Researcher: What surface of the target does this binder cover?

Modeller: It covers a cleft in bacterial 3-oxoacyl-[acyl-carrier protein] reductase, lined by loops and helices that mix hydrophobic patches with polar and charged side chains. The structures and binding effects are all computational estimates that only experiments could confirm.

Researcher: Here is the target sequence: MNSFAGKVAIVTGASSGIGEATARILANRGATVVLAARREDDIAAHAGAIRAAGGKASHMRTDVADAGDVEAMVARTVATYGRLDIAVNNAGIGETVVPIVDMADADWDAVIDTNLRGNFLCLKHQARAMLAAGNGGAIVNVGSVNSFLGCAAFAHYCASKSAQIGLTSSASAELAPQGIRVNLVCPGIIDTPLHRRARTKFGDAVYDELIERRIHLKRAGQPDEIARAIAFLASDEASFITGTTLTADGGFHLTL

And here is the starting design, a 64-residue minibinder: GEEEEKKRFEFLADLFFFIKDNDDDEERVSGLDLLPGHVIEYVPTYPQLRKFMKIFNKKERERQ

Predicted starting complex, target first:
């Protein structure tokens, strides 16, 4: 069934992993998908692969920390396809390992600027486009188990991911009367190309030990498993779901 | 003991630099937290974090 037929979606952070899987799955279900990321060659290749499989996709180089890039991403989508119905805000950056008492202001600013301000910028412009079109919409922000788990030496990352909970719930309250749902997905440890490269370099044992100790399901998740959770939240099947946090971590955050 | 702990800290530092060296790879922007997971397991207390940071900072200087 083409549950997203006639829908136009933007996916940020779409060059690999969860973002790439989400773009592919939405397109397979009938959406026209705009892949946005900093690594233009990667998103061009992914958009091409979607089109070769019979789907509809295009790409646009976007740094979500750049307000001009974000505005252009949304404006170009609407100019090209006439509407925006689904937005998946997956872009973010990693972190510096640093105790809070030694954290340089610049390290804090870089993480907040991309992970939080970038999410806000995307949300603002996406919501404006959805309100202007008057067709409702669905926005899915991608967080982390670190939205509610503190982790030593990662205060900036945890703060940025925790703040998405408030951003999501506030946006839901404002936008739901106009048919726009806003939700947050919090993934755990996901088996991405980076995860696999790390296993190759350092050996499987240290990752298997972590997974065995922390994850109730005793395995890493797959990008497609998170992408399907995102697709559900973006779909009409989630019509009564807004302002919520959906944890998809195999039980990771509950392990003592 | 102390040798096992030092091995974990060495691994963690090496993992961080590996991830940093792959920094423009957007897999990290997808919400995957490989590094924080191991931080939770290996340096859950401030004394452990301080020991780790000595190793980490030494390795960082040697890389520069």
């Amino acid at each position: 069934m083409n549950s997203f037929a006639g829908k136009v979606a933007i996916v940020t952070g779409a060059s690999s992993g969860i973002g790439e899987a989400t773009a592919r799955i939405l397109a397979n279900r009938g959406a026209t998908v705009v892949l946005a990321a900093r690594r233009e060659d990667d998103i061009a290749a992914h958009a091409g692969a979607i089109r070769a499989a019979g789907g509809k996709a295009s790409h646009m180089r976007t740094d979500v920390a750049d307000a001009g890039d974000v505005e252009a991403m949304v404006a170009r989508t609407v100019a090209t396809y006439g509407r925006l119905d689904i937005a998946v805000n997956n872009a973010g950056i990693g972190e510096t390992v640093v105790p809070i008492v030694d954290m340089a202001d610049a390290d804090w600013d870089a993480v907040i600027d991309t992970n939080l301000r970038g999410n806000f910028l995307c949300l603002k412009h996406q919501a404006r486009a959805m309100l202007a079109a008057g067709n409702g919409g669905a926005i899915v922000n991608v967080g982390s188990v670190n939205s509610f788990l503190g982790c030593a030496a990662f205060a900036h990352y945890c703060a940025s991911k925790s703040a998405q909970i408030g951003l999501t719930s506030s946006a839901s309250a404002e936008l739901a009367p106009q048919g726009i749902r806003v939700n947050l997905v919090c993934p755990g440890i996901i088996d991405t190309p980076l995860h696999r490269r790390a296993r190759t370099k350092f050996g499987d044992a240290v990752y298997d030990e972590l997974i065995e100790r922390r994850i109730h399901l005793k395995r890493a998740g797959q990008p497609d498993e998170i992408a399907r959770a995102i697709a559900f939240l973006a779909s009409d099947e989630a019509s009564f779901i807004t302002g919520t946090t959906l944890t998809a971590d195999g039980g990771f955050h509950l392990t003592l | 003991g102390e040798e096992e702990e030092k091995k974990r800290f060495e691994f963690l530092a090496d993992l961080f630099f590996f991830i940093k060296d792959n920094d423009d790879d957007e897999e990290r922007v997808s919400g995957l937290d490989l590094l924080p997971g191991h931080v939770i397991e290996y340096v859950p207390t401030y004394p452990q974090l301080r020991k780790f940071m000595k190793i980490f900072n030494k390795k960082e200087r040697e890389r520069q």

Call the best design so far the template. What does swapping P to M at position 36 of the binder do?

Modeller: It is predicted to boost binding greatly, and this variant becomes the template. In the binder's second helix, proline touches only target F154, whereas methionine also reaches C151 and Y157. The flexible hydrophobic chain probably fills this pocket better, and removing proline may steady the helix.

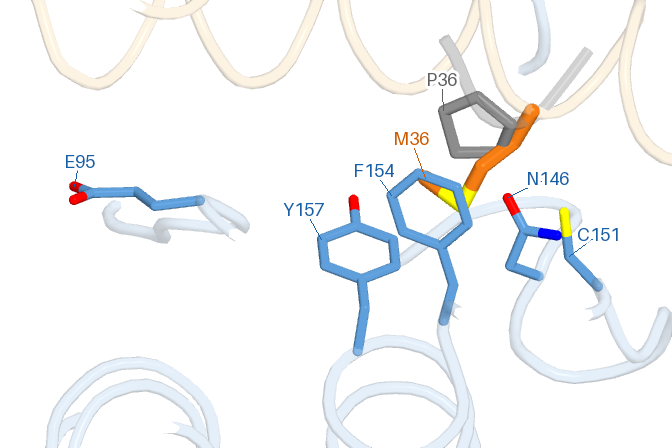
P to M at position 36 near target C151, F154 and Y157, with the old side chain gray, the new one orange and target residues blue. These views use one predicted model apiece and draw its polar contacts as dashes; the text follows the consensus of the predictions, so the two can differ.

Researcher: What about V to E at position 29?

Modeller: The swap is predicted to be tolerated, without changing the template. In the second helix, valine rests against target G92 and I93. Glutamate keeps G92, hydrogen-bonds to Y157 and forms a salt bridge with K161. Those bonds may only repay the cost of taking a charge out of water.

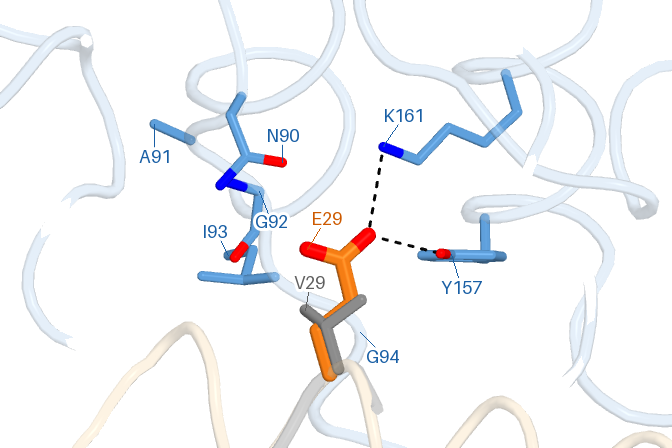
V to E at position 29, with target G92, I93, Y157 and K161.

Researcher: And L to F at position 34, in the same helix?

Modeller: It scores level with the template, so leucine stays. Both side chains meet target I189, H195 and Y207, and the ring trades V206 for L210. This largely hydrophobic patch seems to accept either shape.

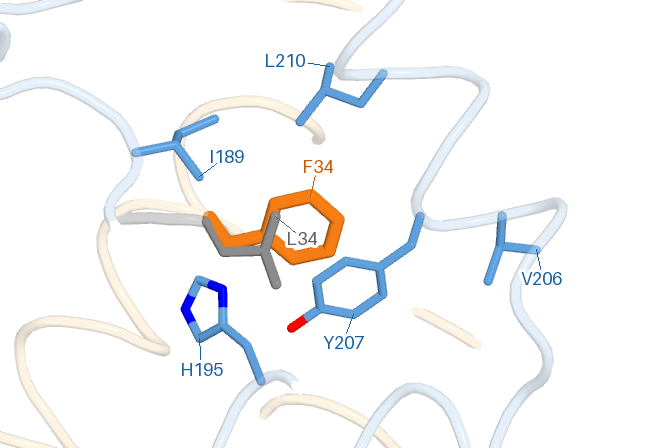
L to F at position 34 among target I189, H195, V206, Y207 and L210.

Researcher: How does N to Q at position 22 fare?

Modeller: Predicted affinity is essentially unchanged, and the swap is not kept. This loop residue still touches target L194 and now hydrogen-bonds to R197. Binder F18 and E27 each lose an interaction with target L194, which may cancel the gain.

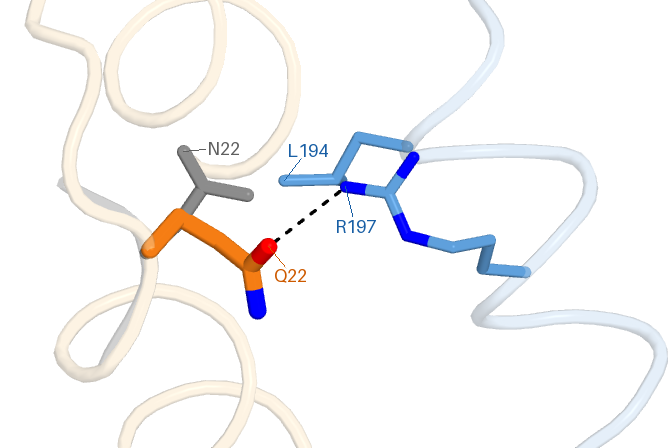
N to Q at position 22 beside target L194 and R197.

Researcher: What if S to Q at position 30 comes with L to Q at position 32?

Modeller: The modelled interface deteriorates. Both sit in the second helix. Binder S30 hydrogen-bonds to target T192 and, through its backbone, H195, while glutamine touches I18 and T192 without those bonds. Binder Q32 adds bonds to the backbone of target G94 and E95, but puts a polar side chain against F154 where leucine was. Either swap could be responsible.

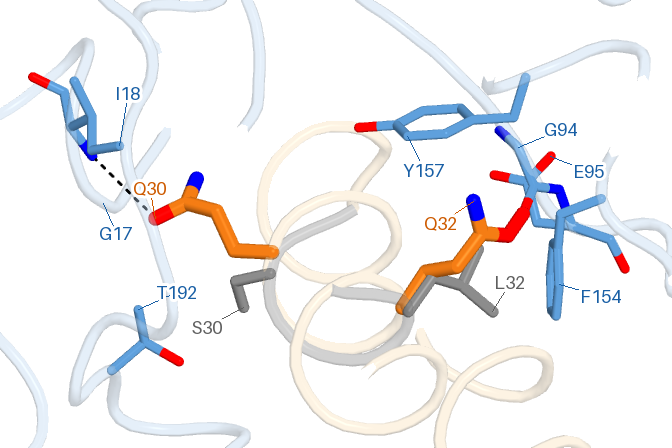
S to Q at position 30 and L to Q at position 32, with target I18, G94, E95, F154 and T192.

Researcher: What does D to Y at position 33 do?

Modeller: It is predicted to diminish binding. Aspartate, in the second helix, hydrogen-bonds to target Y157. Tyrosine instead bonds to S144 and the G143 backbone, and presses against Y157, G188 and I189. Despite the added contacts, the ring may crowd this polar site, as binder L34 loses touch with target I189.

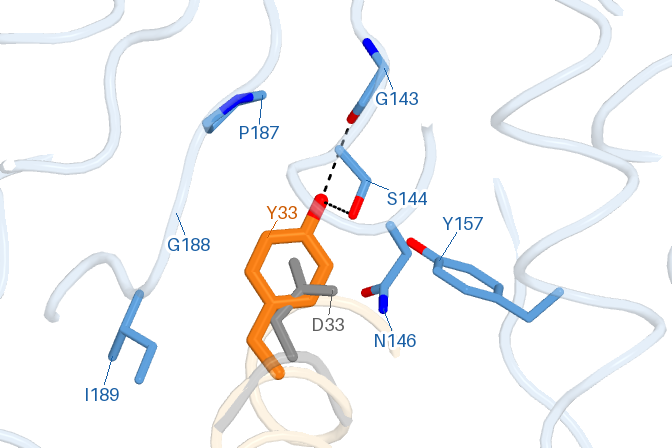
D to Y at position 33 among target G143, S144, Y157, G188 and I189.

Researcher: And N to E at position 22?

Modeller: Predicted binding holds steady, and so does the template. Glutamate keeps the contact with target L194 and forms a salt bridge with R197, but binder E27 loses its own bridge to that arginine. One acid apparently just replaces the other.

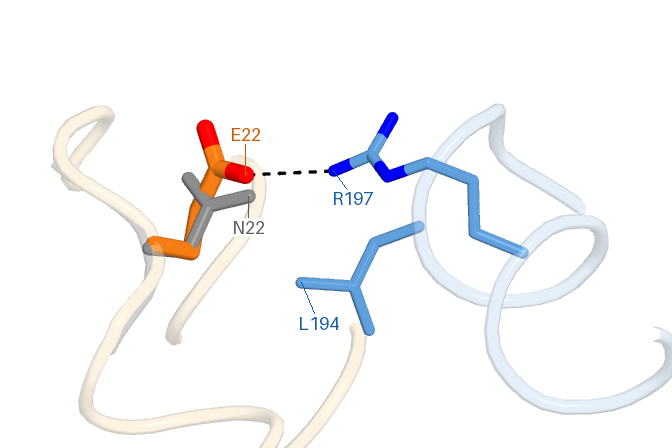
N to E at position 22 beside target L194 and R197.

Researcher: In the third helix, what about L to F at position 49?

Modeller: This is predicted to be tolerated, though it is not carried forward. Leucine touches target A152, and the ring extends to P99 and A153. Contacts elsewhere come and go, and the wider coverage brings no evident net benefit.

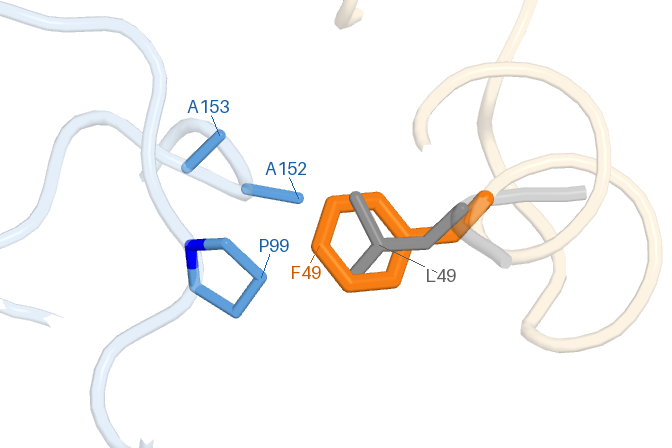
L to F at position 49, with target P99, A152 and A153.

Researcher: How about D to E at position 23 with D to Q at position 24?

Modeller: The variant scores below the template. In this binder loop, D23 only grazes target R39, while E23 reaches target L194 and R197. Binder Q24 stays against target R39 but lacks aspartate's hydrogen bonds to S15 and S16. Losing that anchor may outweigh the new salt bridge, although the two swaps cannot be separated.

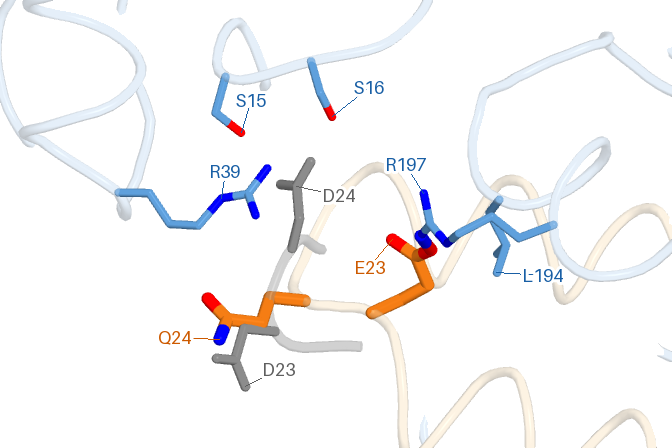
D to E at position 23 and D to Q at position 24, with target S15, S16, R39, L194 and R197.

Researcher: And D to E at position 33 with H to F at position 38?

Modeller: Predicted affinity increases, and both swaps enter the template. Where aspartate hydrogen-bonds only to target Y157, the longer glutamate also reaches S144 and N146. Further along the second helix, phenylalanine gives up histidine's bond to the target V206 backbone and lies against both V206 and L210. Better polar reach and a better hydrophobic match are both plausible contributors.

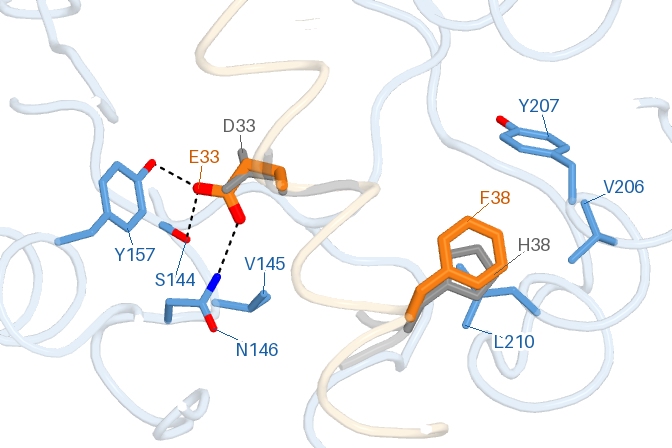
D to E at position 33 and H to F at position 38, with target S144, N146, Y157, V206 and L210.

Researcher: What comes of F to L at position 11 plus S to F at position 30?

Modeller: The pair is predicted to be damaging. In the first helix, binder F11 touches target F202 and V206, and leucine retains only V206. Binder F30 meets target G17, I18 and T192 but loses serine's hydrogen bonds to T192 and H195. Either loss could matter.

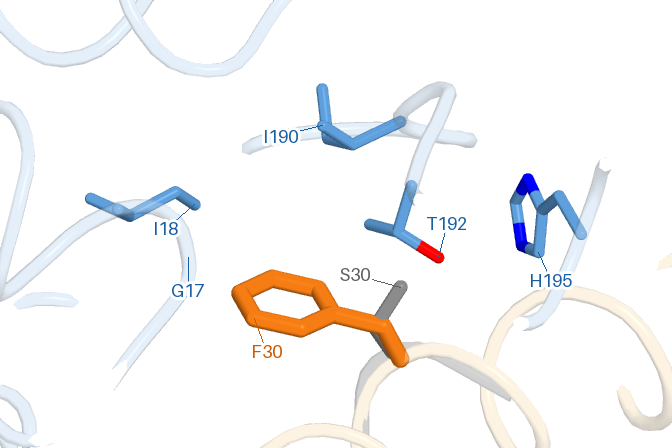
S to F at position 30 near target G17, I18, T192 and H195.

Researcher: Suppose F to L at position 11 comes with E to K at position 27 instead?

Modeller: Predicted affinity decreases sharply. This time leucine keeps target F202 and loses V206. In the second helix, lysine abandons glutamate's contacts with target L194 and R197, turning to S16 and pairing with D42. Binder D24 also loses its bond to target S16. The charge reversal may unsettle this region, but its share of the drop is uncertain.

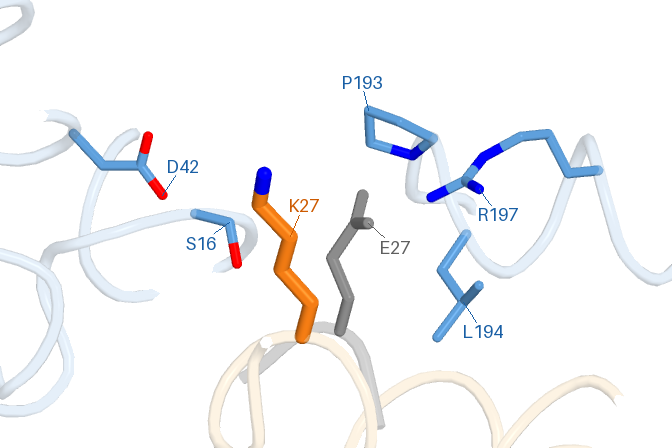
E to K at position 27, with target S16, D42, L194 and R197.

Researcher: What about F to I at position 11 with E to D at position 33?

Modeller: That scores below the template. Isoleucine only brushes target F202 and no longer meets V206, while aspartate keeps the Y157 bond but loses those to S144 and N146. Both side chains may simply be too short for their partners.

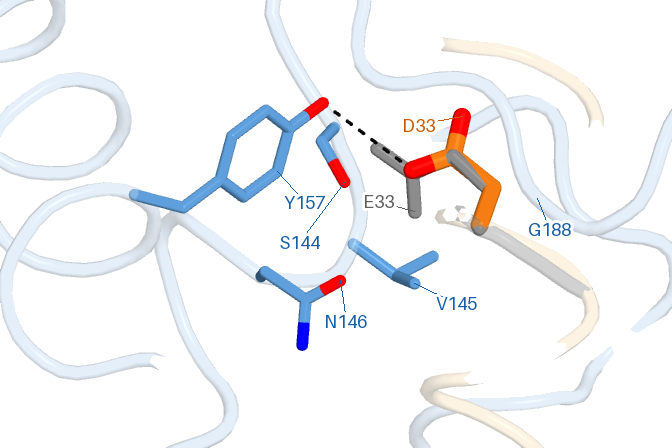
E to D at position 33 near target S144, N146 and Y157.

Researcher: And I to F at position 19 with V to M at position 43?

Modeller: The modelled interface deteriorates severely. Binder position 19, in the first helix, touches target L194 with either side chain. In a binder loop, V43 hardly reaches target A152, and methionine finds no lasting partner. Binder D24 loses its salt bridge to target R39, and binder S30 a bond to target H195, but the contacts do not readily explain so large a drop.

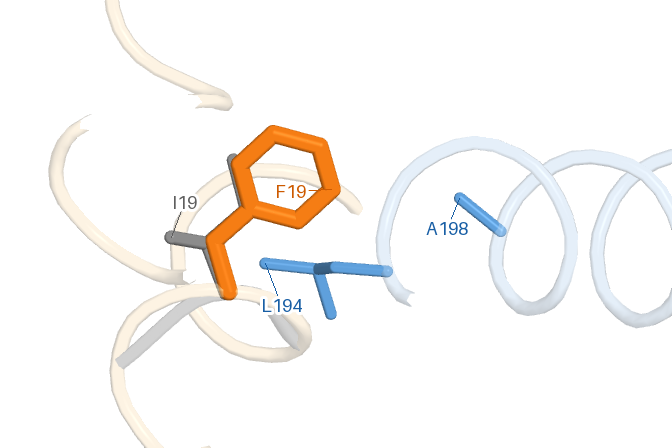
I to F at position 19 beside target L194 and A198.

Researcher: How do D to E at position 24 and M to I at position 36 fare together?

Modeller: They are predicted to diminish binding. Glutamate preserves the bonds to target S15 and S16 but loses the R39 salt bridge. Isoleucine touches the same target residues as methionine: N146, C151, F154 and Y157. The cause could be the missing bridge or a poorer fit of the branched side chain.

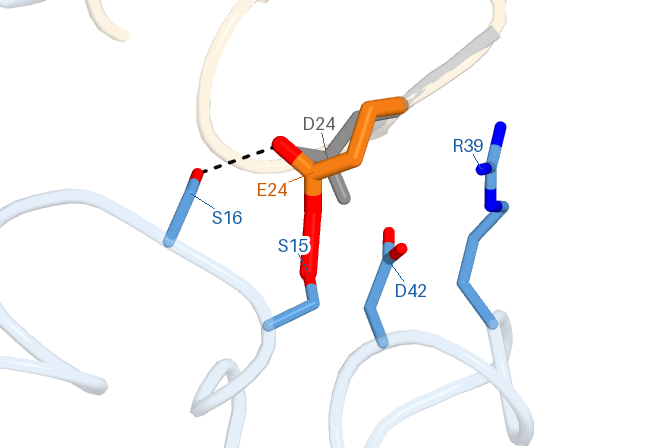
D to E at position 24, with target S15, S16, R39 and D42.

Researcher: What does E to K at position 41 do?

Modeller: Predicted affinity decreases. This second-helix glutamate forms salt bridges with target R213 and R214. Lysine pairs with target E209 instead, but brings positive charge close to R213, so the arginines appear to favor an acidic partner.

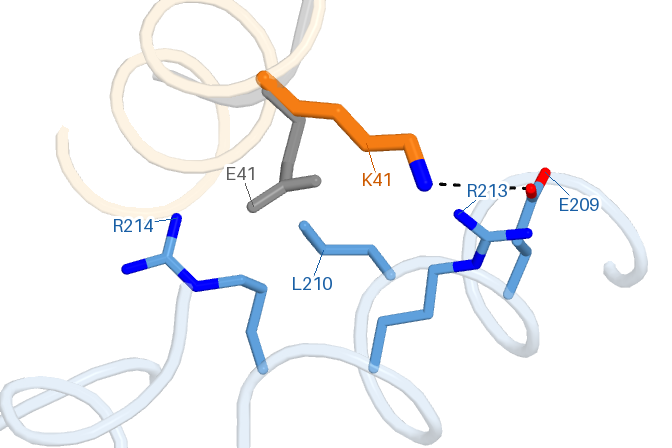
E to K at position 41 near target E209, R213 and R214.

Researcher: And L to F at position 35?

Modeller: The variant scores about the same, so the template stands. From the second helix, leucine skims target V97 and F154, and phenylalanine makes fuller contact. Binder F52 loses its own contact with target V97, suggesting that the packing is merely redistributed.

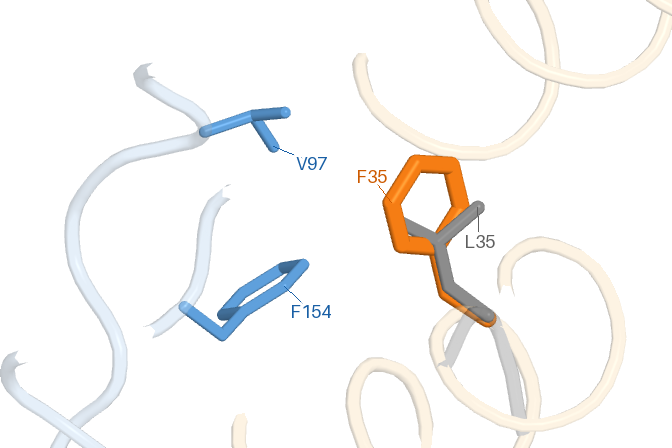
L to F at position 35 beside target V97 and F154.

Researcher: What about E to M at position 27?

Modeller: It is predicted to be tolerated, and glutamate stays. Methionine loses the salt bridge to target R197, but keeps L194, adds P193 and bonds through its backbone to S16. The bridge thus seems replaceable when other contacts compensate.

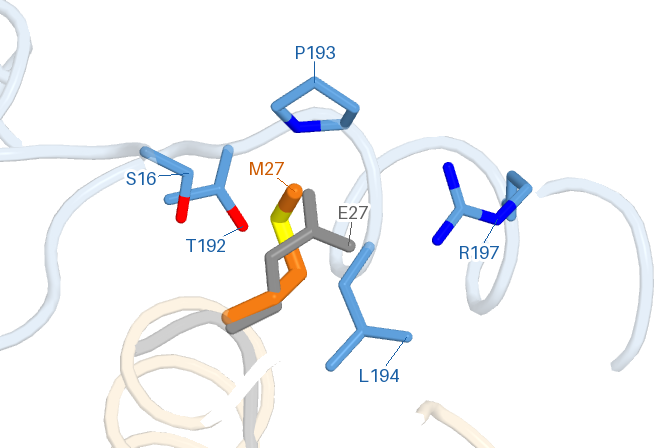
E to M at position 27, with target S16, P193, L194 and R197.

Researcher: Which design is best overall?

Modeller: The one carrying P to M at position 36, D to E at position 33 and H to F at position 38, which is predicted to bind far better than the start. Its sequence is: GEEEEKKRFEFLADLFFFIKDNDDDEERVSGLELLMGFVIEYVPTYPQLRKFMKIFNKKERERQ

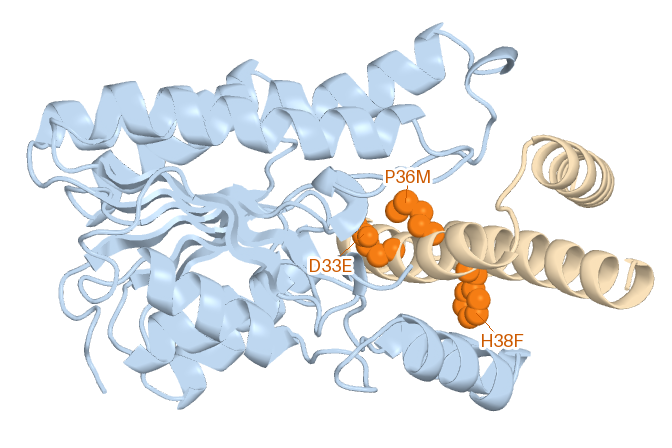
The whole final complex, with the target pale blue, the binder pale orange and side chains that differ from the start as orange spheres.

Researcher: So what does this target want from a binder?

Modeller: The predictions favor a second helix that matches hydrophobic and polar patches in turn. The clearest case is methionine at binder position 36, against target C151, F154 and Y157. Binder E33 and F38 are favored as a pair, the acid bonding to target S144, N146 and Y157 and the ring covering V206 and L210. An acid at binder position 41 suits target R213 and R214.

With less certainty, because their swaps come in pairs, the predictions favor keeping an aromatic ring at binder position 11 against target F202 and V206, aspartate at 24 by target S15, S16 and R39, and a small serine at 30 by target T192 and H195.

They argue against tyrosine at binder position 33, lysine at 41, and especially the combinations of L11 with K27 and F19 with M43. Larger rings at 34, 35 and 49, or new polar bonds at 22 and 29, leave predicted binding about where it is, so an added contact is best judged alongside whatever it displaces.